Mutating a minibinder against a 4-vinyl reductase domain protein

The target is a 4-vinyl reductase 4VR domain-containing protein from Fermentibacteria bacterium.

Target sequence: MNLKQLAEEYYSSFTERKVWKMLKYVQCPDWLEPLCKSAEELIVPQFEKRRWNPERGAVLLSGERYIMYRSEAVAVALREQLSQVMGQGAGIVMYQFGKACGRSDAKYYFNKLQVDDSELKHAMGTVACAMNGFAVVEVLPESKPVLNNDYLMVYQHHNSYEAESNLDKGNKSDQAICFMNAGYSAGWCSEASGMNLEAKEITCRATGDSQCRFVLAPPNRIHKRVEEIRKIYPRN

Starting binder sequence: DLYMLRLLLGYVIERVDTNDPEIAALIAEAKRLIRATFYEKDEGEKARLRAQLLDVIEEIMAAGGVSEQDAVEQMKREI

Here is the predicted structure of the unmutated complex.
Amino acid sequence: MNLKQLAEEYYSSFTERKVWKMLKYVQCPDWLEPLCKSAEELIVPQFEKRRWNPERGAVLLSGERYIMYRSEAVAVALREQLSQVMGQGAGIVMYQFGKACGRSDAKYYFNKLQVDDSELKHAMGTVACAMNGFAVVEVLPESKPVLNNDYLMVYQHHNSYEAESNLDKGNKSDQAICFMNAGYSAGWCSEASGMNLEAKEITCRATGDSQCRFVLAPPNRIHKRVEEIRKIYPRN
Amino acid sequence: DLYMLRLLLGYVIERVDTNDPEIAALIAEAKRLIRATFYEKDEGEKARLRAQLLDVIEEIMAAGGVSEQDAVEQMKREI
Repeated sequence: MNLKQLAEEYYSSFTERKVWKMLKYVQCPDWLEPLCKSAEELIVPQFEKRRWNPERGAVLLSGERYIMYRSEAVAVALREQLSQVMGQGAGIVMYQFGKACGRSDAKYYFNKLQVDDSELKHAMGTVACAMNGFAVVEVLPESKPVLNNDYLMVYQHHNSYEAESNLDKGNKSDQAICFMNAGYSAGWCSEASGMNLEAKEITCRATGDSQCRFVLAPPNRIHKRVEEIRKIYPRN
Repeated sequence: DLYMLRLLLGYVIERVDTNDPEIAALIAEAKRLIRATFYEKDEGEKARLRAQLLDVIEEIMAAGGVSEQDAVEQMKREI
């Protein structure tokens, strides 16, 4: 069998996959909605081919070695141990680790799947977040991931493992605590845009808010953007 | 509609000298065809563009010394 025959078999026998609709909560930006199906078709198959091989002590997702931790171990236990070592710096370390993970994952999938379109790259990040079990991402209409200093993403996480794990332990916080998720988004979107970006969780379920909401922008704009978005979406 | 061909291109790019100007030009053409196919709405034209894209990828493989049999085996694992 040659590549032409394999491609003919693949595309002639293709059965449509029912794709998620991640936009059911809020009117999404015009650029995102048409890309959702394409992003799901690229990312979801990467997670569907799981192989568990206990004889080698390995879990593989489409050939990549993965490891599994309980969400509580990362969101609660790790943060508590880091806090004992470095106090308030624990959140900074977790954010930076999440950022490294998001950038690494984005670079991996963009190269493997040869994706160059920045908007498709961003849409792939929302699917990767859900497939890794971090949260369901809802991108809000104010988002405009332009490739300049006016860049803005505004989004919410539903069922954030960081918020939910802390709430399940009874850990009510006076500060937003979804550090790893914020970092992951910043890393992924920095890779997707070719710019350095920062994310800030401006409401958090762990502090008693009704949702986990984030702003993502260049570092020199992030504080002003947070103020603008808080006027549009007042804390309740 | 581009999943296999995107994976194939990614596989091939990792195994060729992307500094070779002829290979770089072929890679640029493959990426142009990916974009053209992605935005094409007509299914018949999409199929034609996919065929052109595969032809370009095979040219990259020939220029870069990438085994077709190895690529077929890799694609069977991925799809």

All the structures and binding outcomes here come from computational prediction, and none is measured in an experiment.

Trial 1. We make L2Y/L54V/I79M in the binder, and predicted affinity is lower than for the starting design, which stays as our reference. In that design, L2 in the opening loop only grazes the target's Y11, L54 in helix 3 rests against the target's L3 and K4, and the terminal I79 lies against the target's L6 and Y10. The mutant cannot be placed reliably on the target, so we have no new contacts to read and cannot single out a mutation.

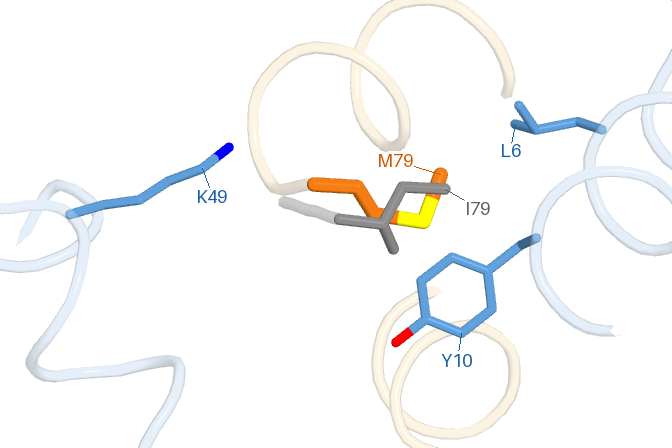
I79M near the target's L6, Y10 and K49, with the old side chain in gray, the new one in orange and target residues in blue. Throughout, dashed lines are the polar contacts of just the one model drawn; some don't hold up in repeat predictions, and the text doesn't count them.

Trial 2. L54D/M75L/I79L ranks far worse than the reference. The binder's L54 and I79 change again, along with M75, a helix 4 residue at the fringe of the target's L3 and L6. Once more there is no trustworthy bound structure. Putting a charged aspartate where leucine meets the target's L3 could be costly, but the other two mutations may share the blame.

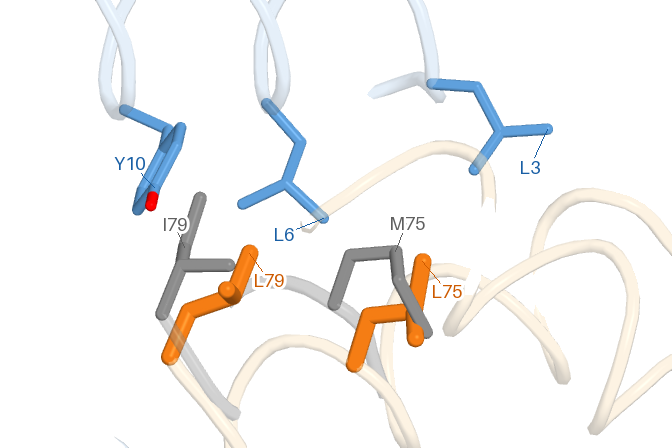
I79L and M75L with the target's L3, L6 and Y10.

Trial 3. With F38Y, the ranking is about the same, and we keep the reference. The phenylalanine, in binder helix 2, sits against the target's L35, S38 and L120. Tyrosine holds on to L35 and S38 but leaves L120, and the binder's neighbouring Y39 loses its hydrogen bond to the target's D117. Those lost contacts seem to matter little.

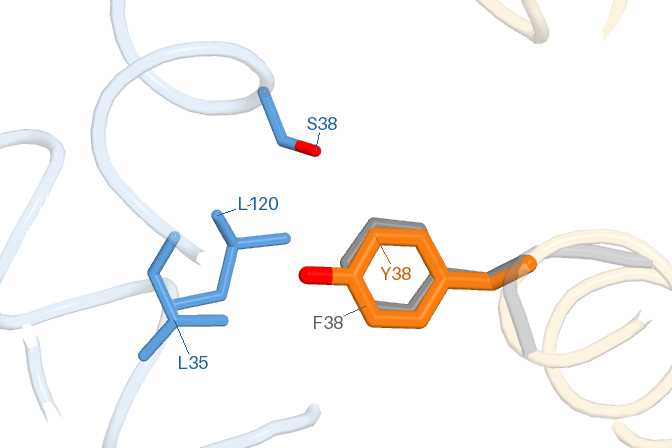
F38Y with the target's L35, S38 and L120.

Trial 4. L8F lowers predicted affinity. The leucine in binder helix 1 contacts the target's L3, and phenylalanine reaches the target's L6 as well. But look along the helix: the binder's M4 and L5 both come away from the target's Y11, and the backbone hydrogen bond from M4 goes too. The larger ring probably nudges the helix out of position, costing more than it gains.

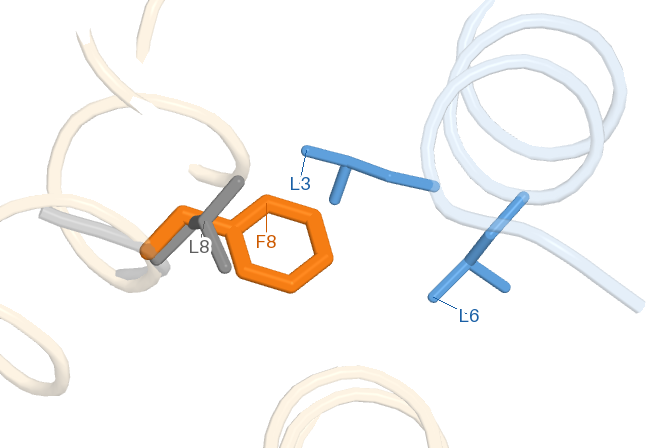
L8F with the target's L3 and L6.

Trial 5. D1N ranks better and becomes the reference. The aspartate at the binder's N-terminus makes a backbone hydrogen bond with the target's Y11, but it also holds a negative charge near the target's E41. Asparagine is nearly the same shape and neutral. It keeps the hydrogen bond and settles against the target's F14, so relief from charge repulsion is a likely explanation, perhaps helped by the new contact.

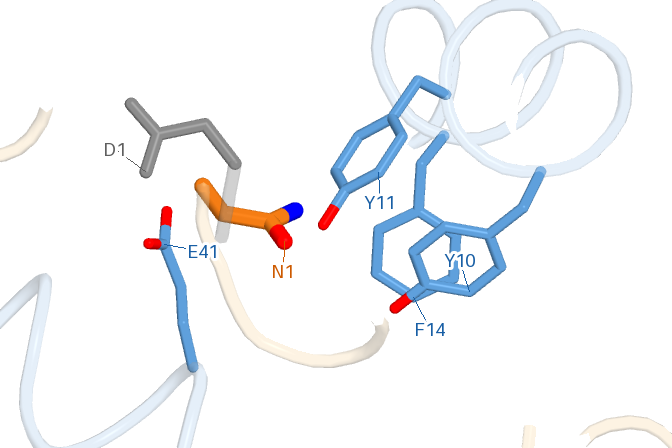
D1N with the target's Y10, Y11, F14 and E41.

Trial 6. For M4F/E58L/R77T, predicted affinity is higher, and we carry all three mutations forward. In binder helix 1, phenylalanine takes over methionine's place against the target's L6, A7, Y10 and Y11, though without the backbone hydrogen bond to Y11. In helix 3, E58L gives up a salt bridge with the target's K4, stays against that residue and adds the target's L3. Position 77 in helix 4 only skims the target's K49, before and after. Meanwhile the binder's L5 eases away from the target's Y11, and its L54 from the target's L3. Better hydrophobic coverage of the target's first helix could explain the gain, but we cannot credit any one mutation.

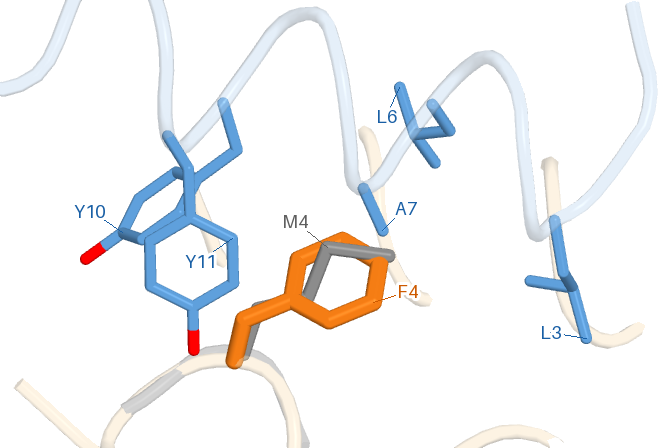
M4F with the target's L3, L6, A7, Y10 and Y11.

Trial 7. R35E leaves predicted affinity essentially unchanged, so the reference stays. This arginine in binder helix 2 forms a salt bridge with the target's D117 in the starting design, but in the current reference it is only just in reach. Glutamate makes no lasting contact with the target, which is probably why reversing the charge has so little effect.

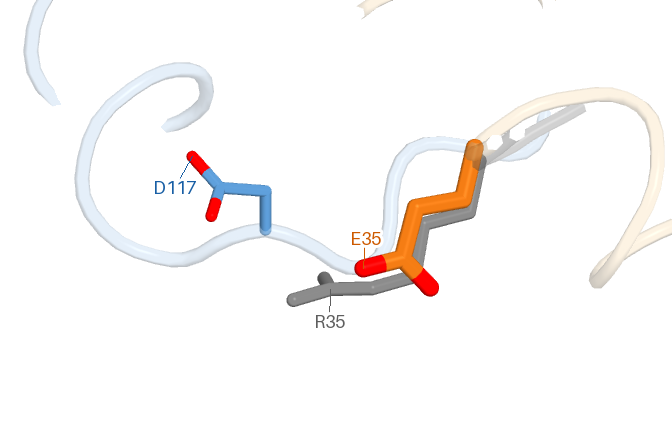
R35E with the target's D117.

Trial 8. R35L also ranks about level with the reference and is not adopted. Leucine gives up the arginine's faint contact with the target's D117 and finds no stable partner. Positive, negative and nonpolar side chains all fare alike here, suggesting that this binder position contributes little.

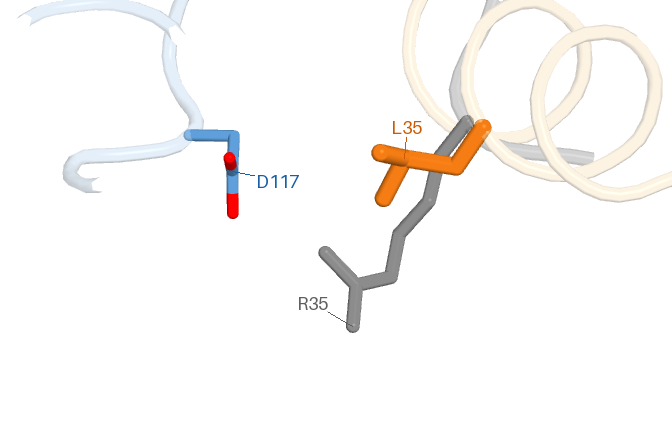
R35L with the target's D117.

Trial 9. Next is R6Y/E14Q/L54F, and predicted affinity is much lower. In the reference, R6 in binder helix 1 lies along the target's L42 and L113 and hydrogen bonds to the backbone of its Q114. The binder's E14 hydrogen bonds to the target's N111, and the binder's L54 touches the target's K4. The mutant's position on the target is too uncertain to interpret. Tyrosine may lack arginine's flexible reach, or phenylalanine may crowd position 54, but this trial cannot separate the mutations.

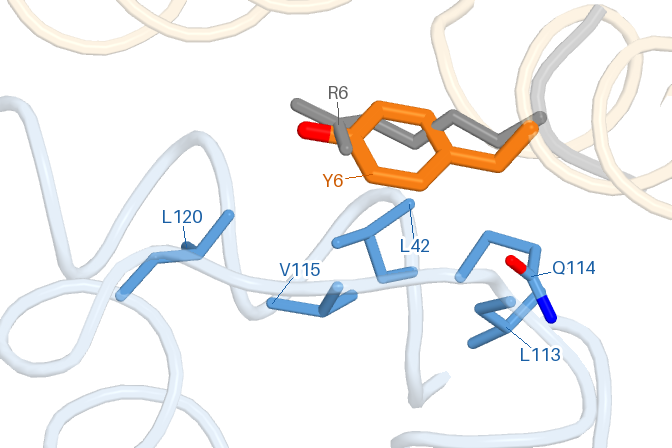
R6Y with the target's L42, L113, Q114, V115 and L120.

Trial 10. F4N on its own ranks far worse. The binder's phenylalanine nestles among the target's L6, A7, Y10 and Y11, and with asparagine there no dependable complex is predicted. A small amide would cover less of this hydrophobic surface and be costly to bury. Since methionine and phenylalanine both occupy the site, we can infer that it needs a large nonpolar side chain.

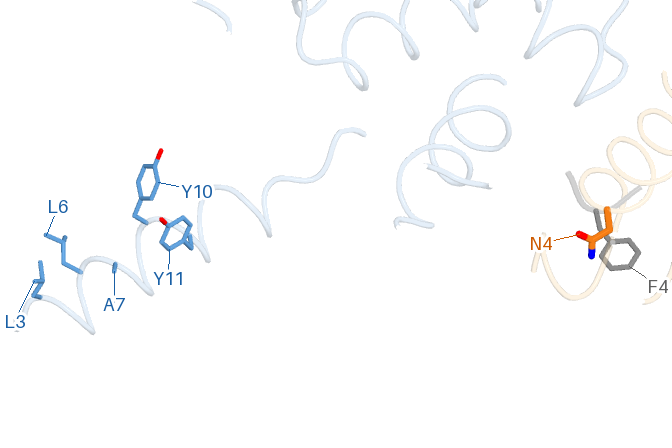
F4N with the target's L3, L6, A7, Y10 and Y11.

Trial 11. K76Q makes no real difference to the ranking, and the reference stands. Lysine in binder helix 4 leans on the target's L6, and glutamine does the same. The contact probably uses the side chain's carbon stem, with little need for the charge.

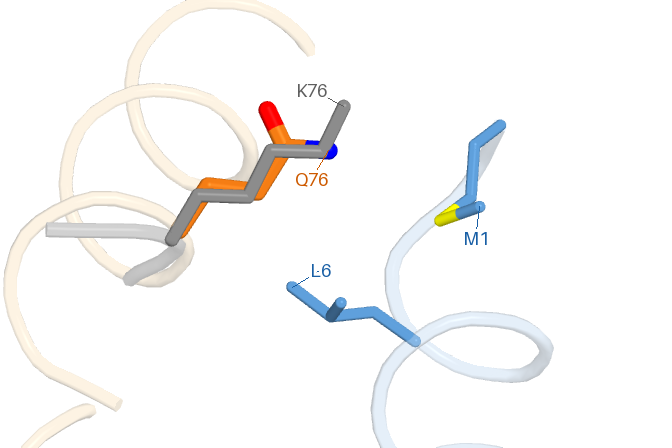
K76Q with the target's M1 and L6.

Trial 12. With L2R, predicted affinity falls sharply. The binder's leucine has only a glancing contact with the target's Y11, whereas arginine lies against both Y11 and F14, and the binder's L5 returns to Y11. However, the binder's N1 loses its backbone hydrogen bond to Y11, and the binder's Y3 loses both its contact with the target's L42 and its hydrogen bond to the target's Q46. Accommodating arginine appears to pull its neighbours away from more valuable interactions.

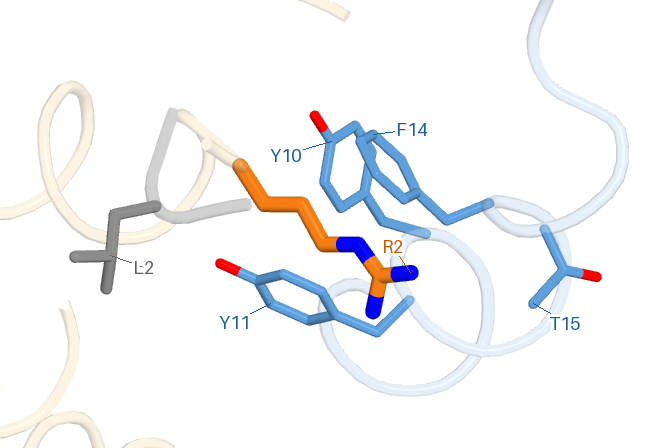
L2R with the target's Y10, Y11, F14 and T15.

Trial 13. I79Q ranks worse than the reference. The binder's final isoleucine covers the target's L6 and Y10, while glutamine leaves both and makes a backbone hydrogen bond with the target's K49. A polar contact at a chain end, where water competes for it, seems a poor exchange for that hydrophobic packing.

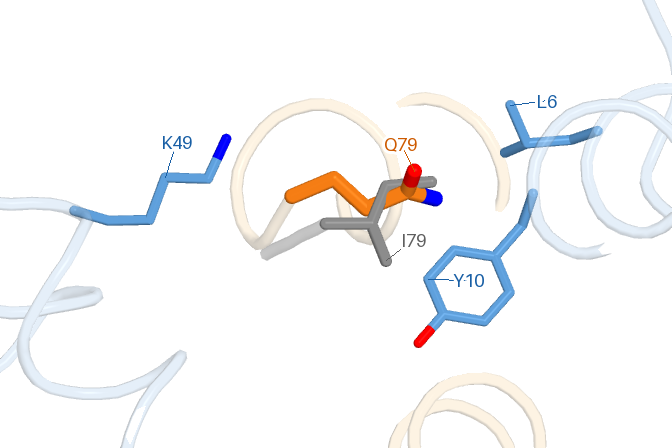
I79Q with the target's L6, Y10 and K49.

Trial 14. Y3L/L5I/L7Y, all in binder helix 1, gives lower predicted affinity. At position 3, leucine keeps the target's L42 and P45 but loses the tyrosine's contact with L113 and its hydrogen bond to Q46. The new tyrosine at position 7 picks up a hydrogen bond to Q46 and retains the old leucine's contacts with the target's K112 and L113. Position 5 remains marginal to the target's Y11, and the binder's E78 gains a backbone hydrogen bond with the target's K49. The new bonds may not make up for losing the ring at position 3, though that mutation is not tested alone.

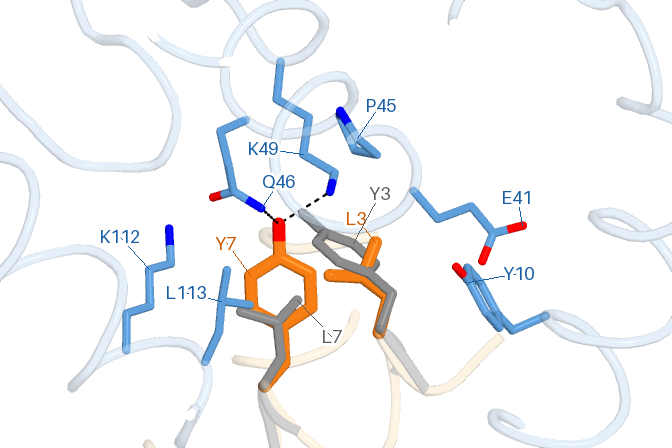
Y3L and L7Y with the target's Y10, E41, P45, Q46, K49, K112 and L113.

Trial 15. After K76R, predicted affinity is about where it was, and we stay with the reference. The binder's arginine meets the target's L6 just as lysine and glutamine do. That fits the idea that a long side chain is enough here, charged or not.

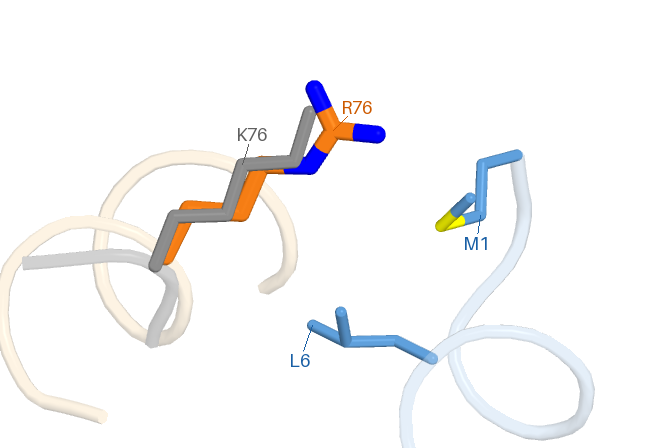
K76R with the target's M1 and L6.

Trial 16. L5P ranks better, giving us a new reference. Proline, like the leucine it replaces, hardly reaches the target's Y11, and the visible gain is elsewhere, as the binder's N1 now rests against the target's E41. The contacts say little more about why this helps. Position 5 is in the first turn of binder helix 1, where proline is usually tolerated, and its rigid ring may steady the N-terminus.

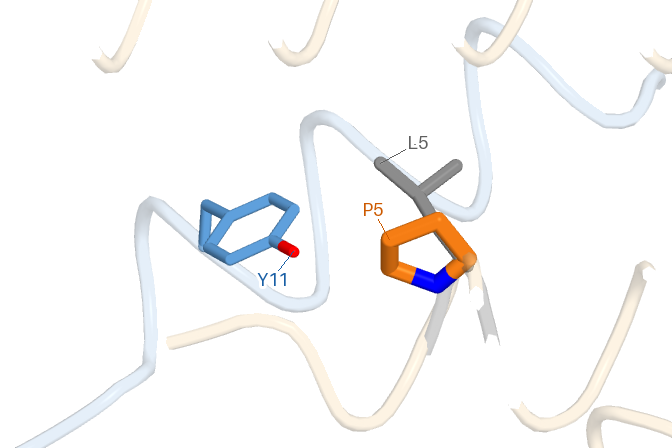
L5P with the target's Y11.

Trial 17. With D55E/E68D/M75I, predicted affinity is lower, and the reference is retained. Position 55 in binder helix 3 keeps its salt bridge with the target's K4. In helix 4, position 68 still touches the target's N2 and L3 and hydrogen bonds to the L3 backbone, while position 75 goes from brushing the target's L3 and L6 to sitting against L6. The binder's N1 even gains a hydrogen bond to the target's Y10, and its Q69 one to the backbone of the target's M1. These contacts do not account for the drop, although aspartate and isoleucine both favor helices less than the residues they replace.

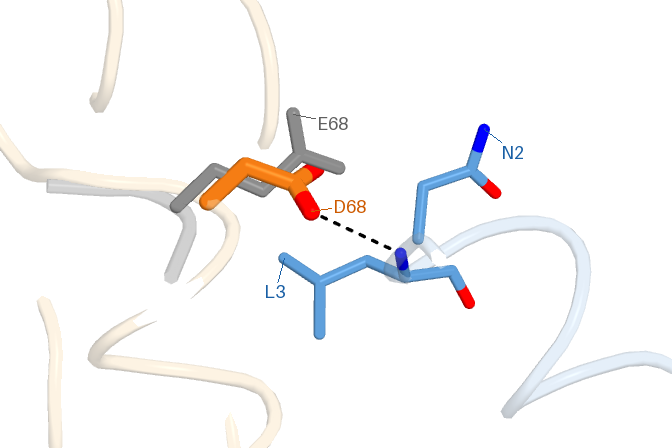
E68D with the target's N2 and L3.

The best design overall is the one from trial 16, carrying D1N/M4F/L5P/E58L/R77T. It ranks far better than the starting design, and its interface is predicted with confidence.

Final binder sequence: NLYFPRLLLGYVIERVDTNDPEIAALIAEAKRLIRATFYEKDEGEKARLRAQLLDVILEIMAAGGVSEQDAVEQMKTEI

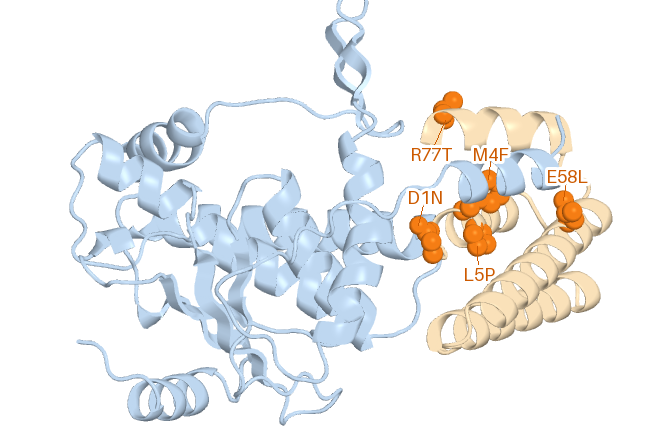
The whole final complex, with the target in pale blue, the binder in pale orange and the side chains that differ from the start as orange spheres.

So what does this target want? Above all, the predictions favor hydrophobic coverage of its first helix. That means a large nonpolar side chain at binder position 4 against the target's L6, A7, Y10 and Y11, a nonpolar one at 79, and leucine over phenylalanine at 8. The binder's L58, M61, A71 and V72 gather around the target's L3, with L54 and the acidic D55 at the target's K4, and E68 bonded to the L3 backbone. The binder's Y3, R6 and L7 cover the neighbouring surface formed by the target's L42, P45, Q46 and K112 to Q114. These surrounding residues look worth keeping, though none is tested alone.

At the binder's N-terminus, the predictions favor a neutral amide at position 1, near the target's E41, and proline at 5. Positions 35 and 76 tolerate changes of charge, and 38 accepts either phenylalanine or tyrosine. They disfavor polar amides at 4 and 79, arginine at 2, and, more generally, larger side chains that win contacts of their own while displacing their neighbours.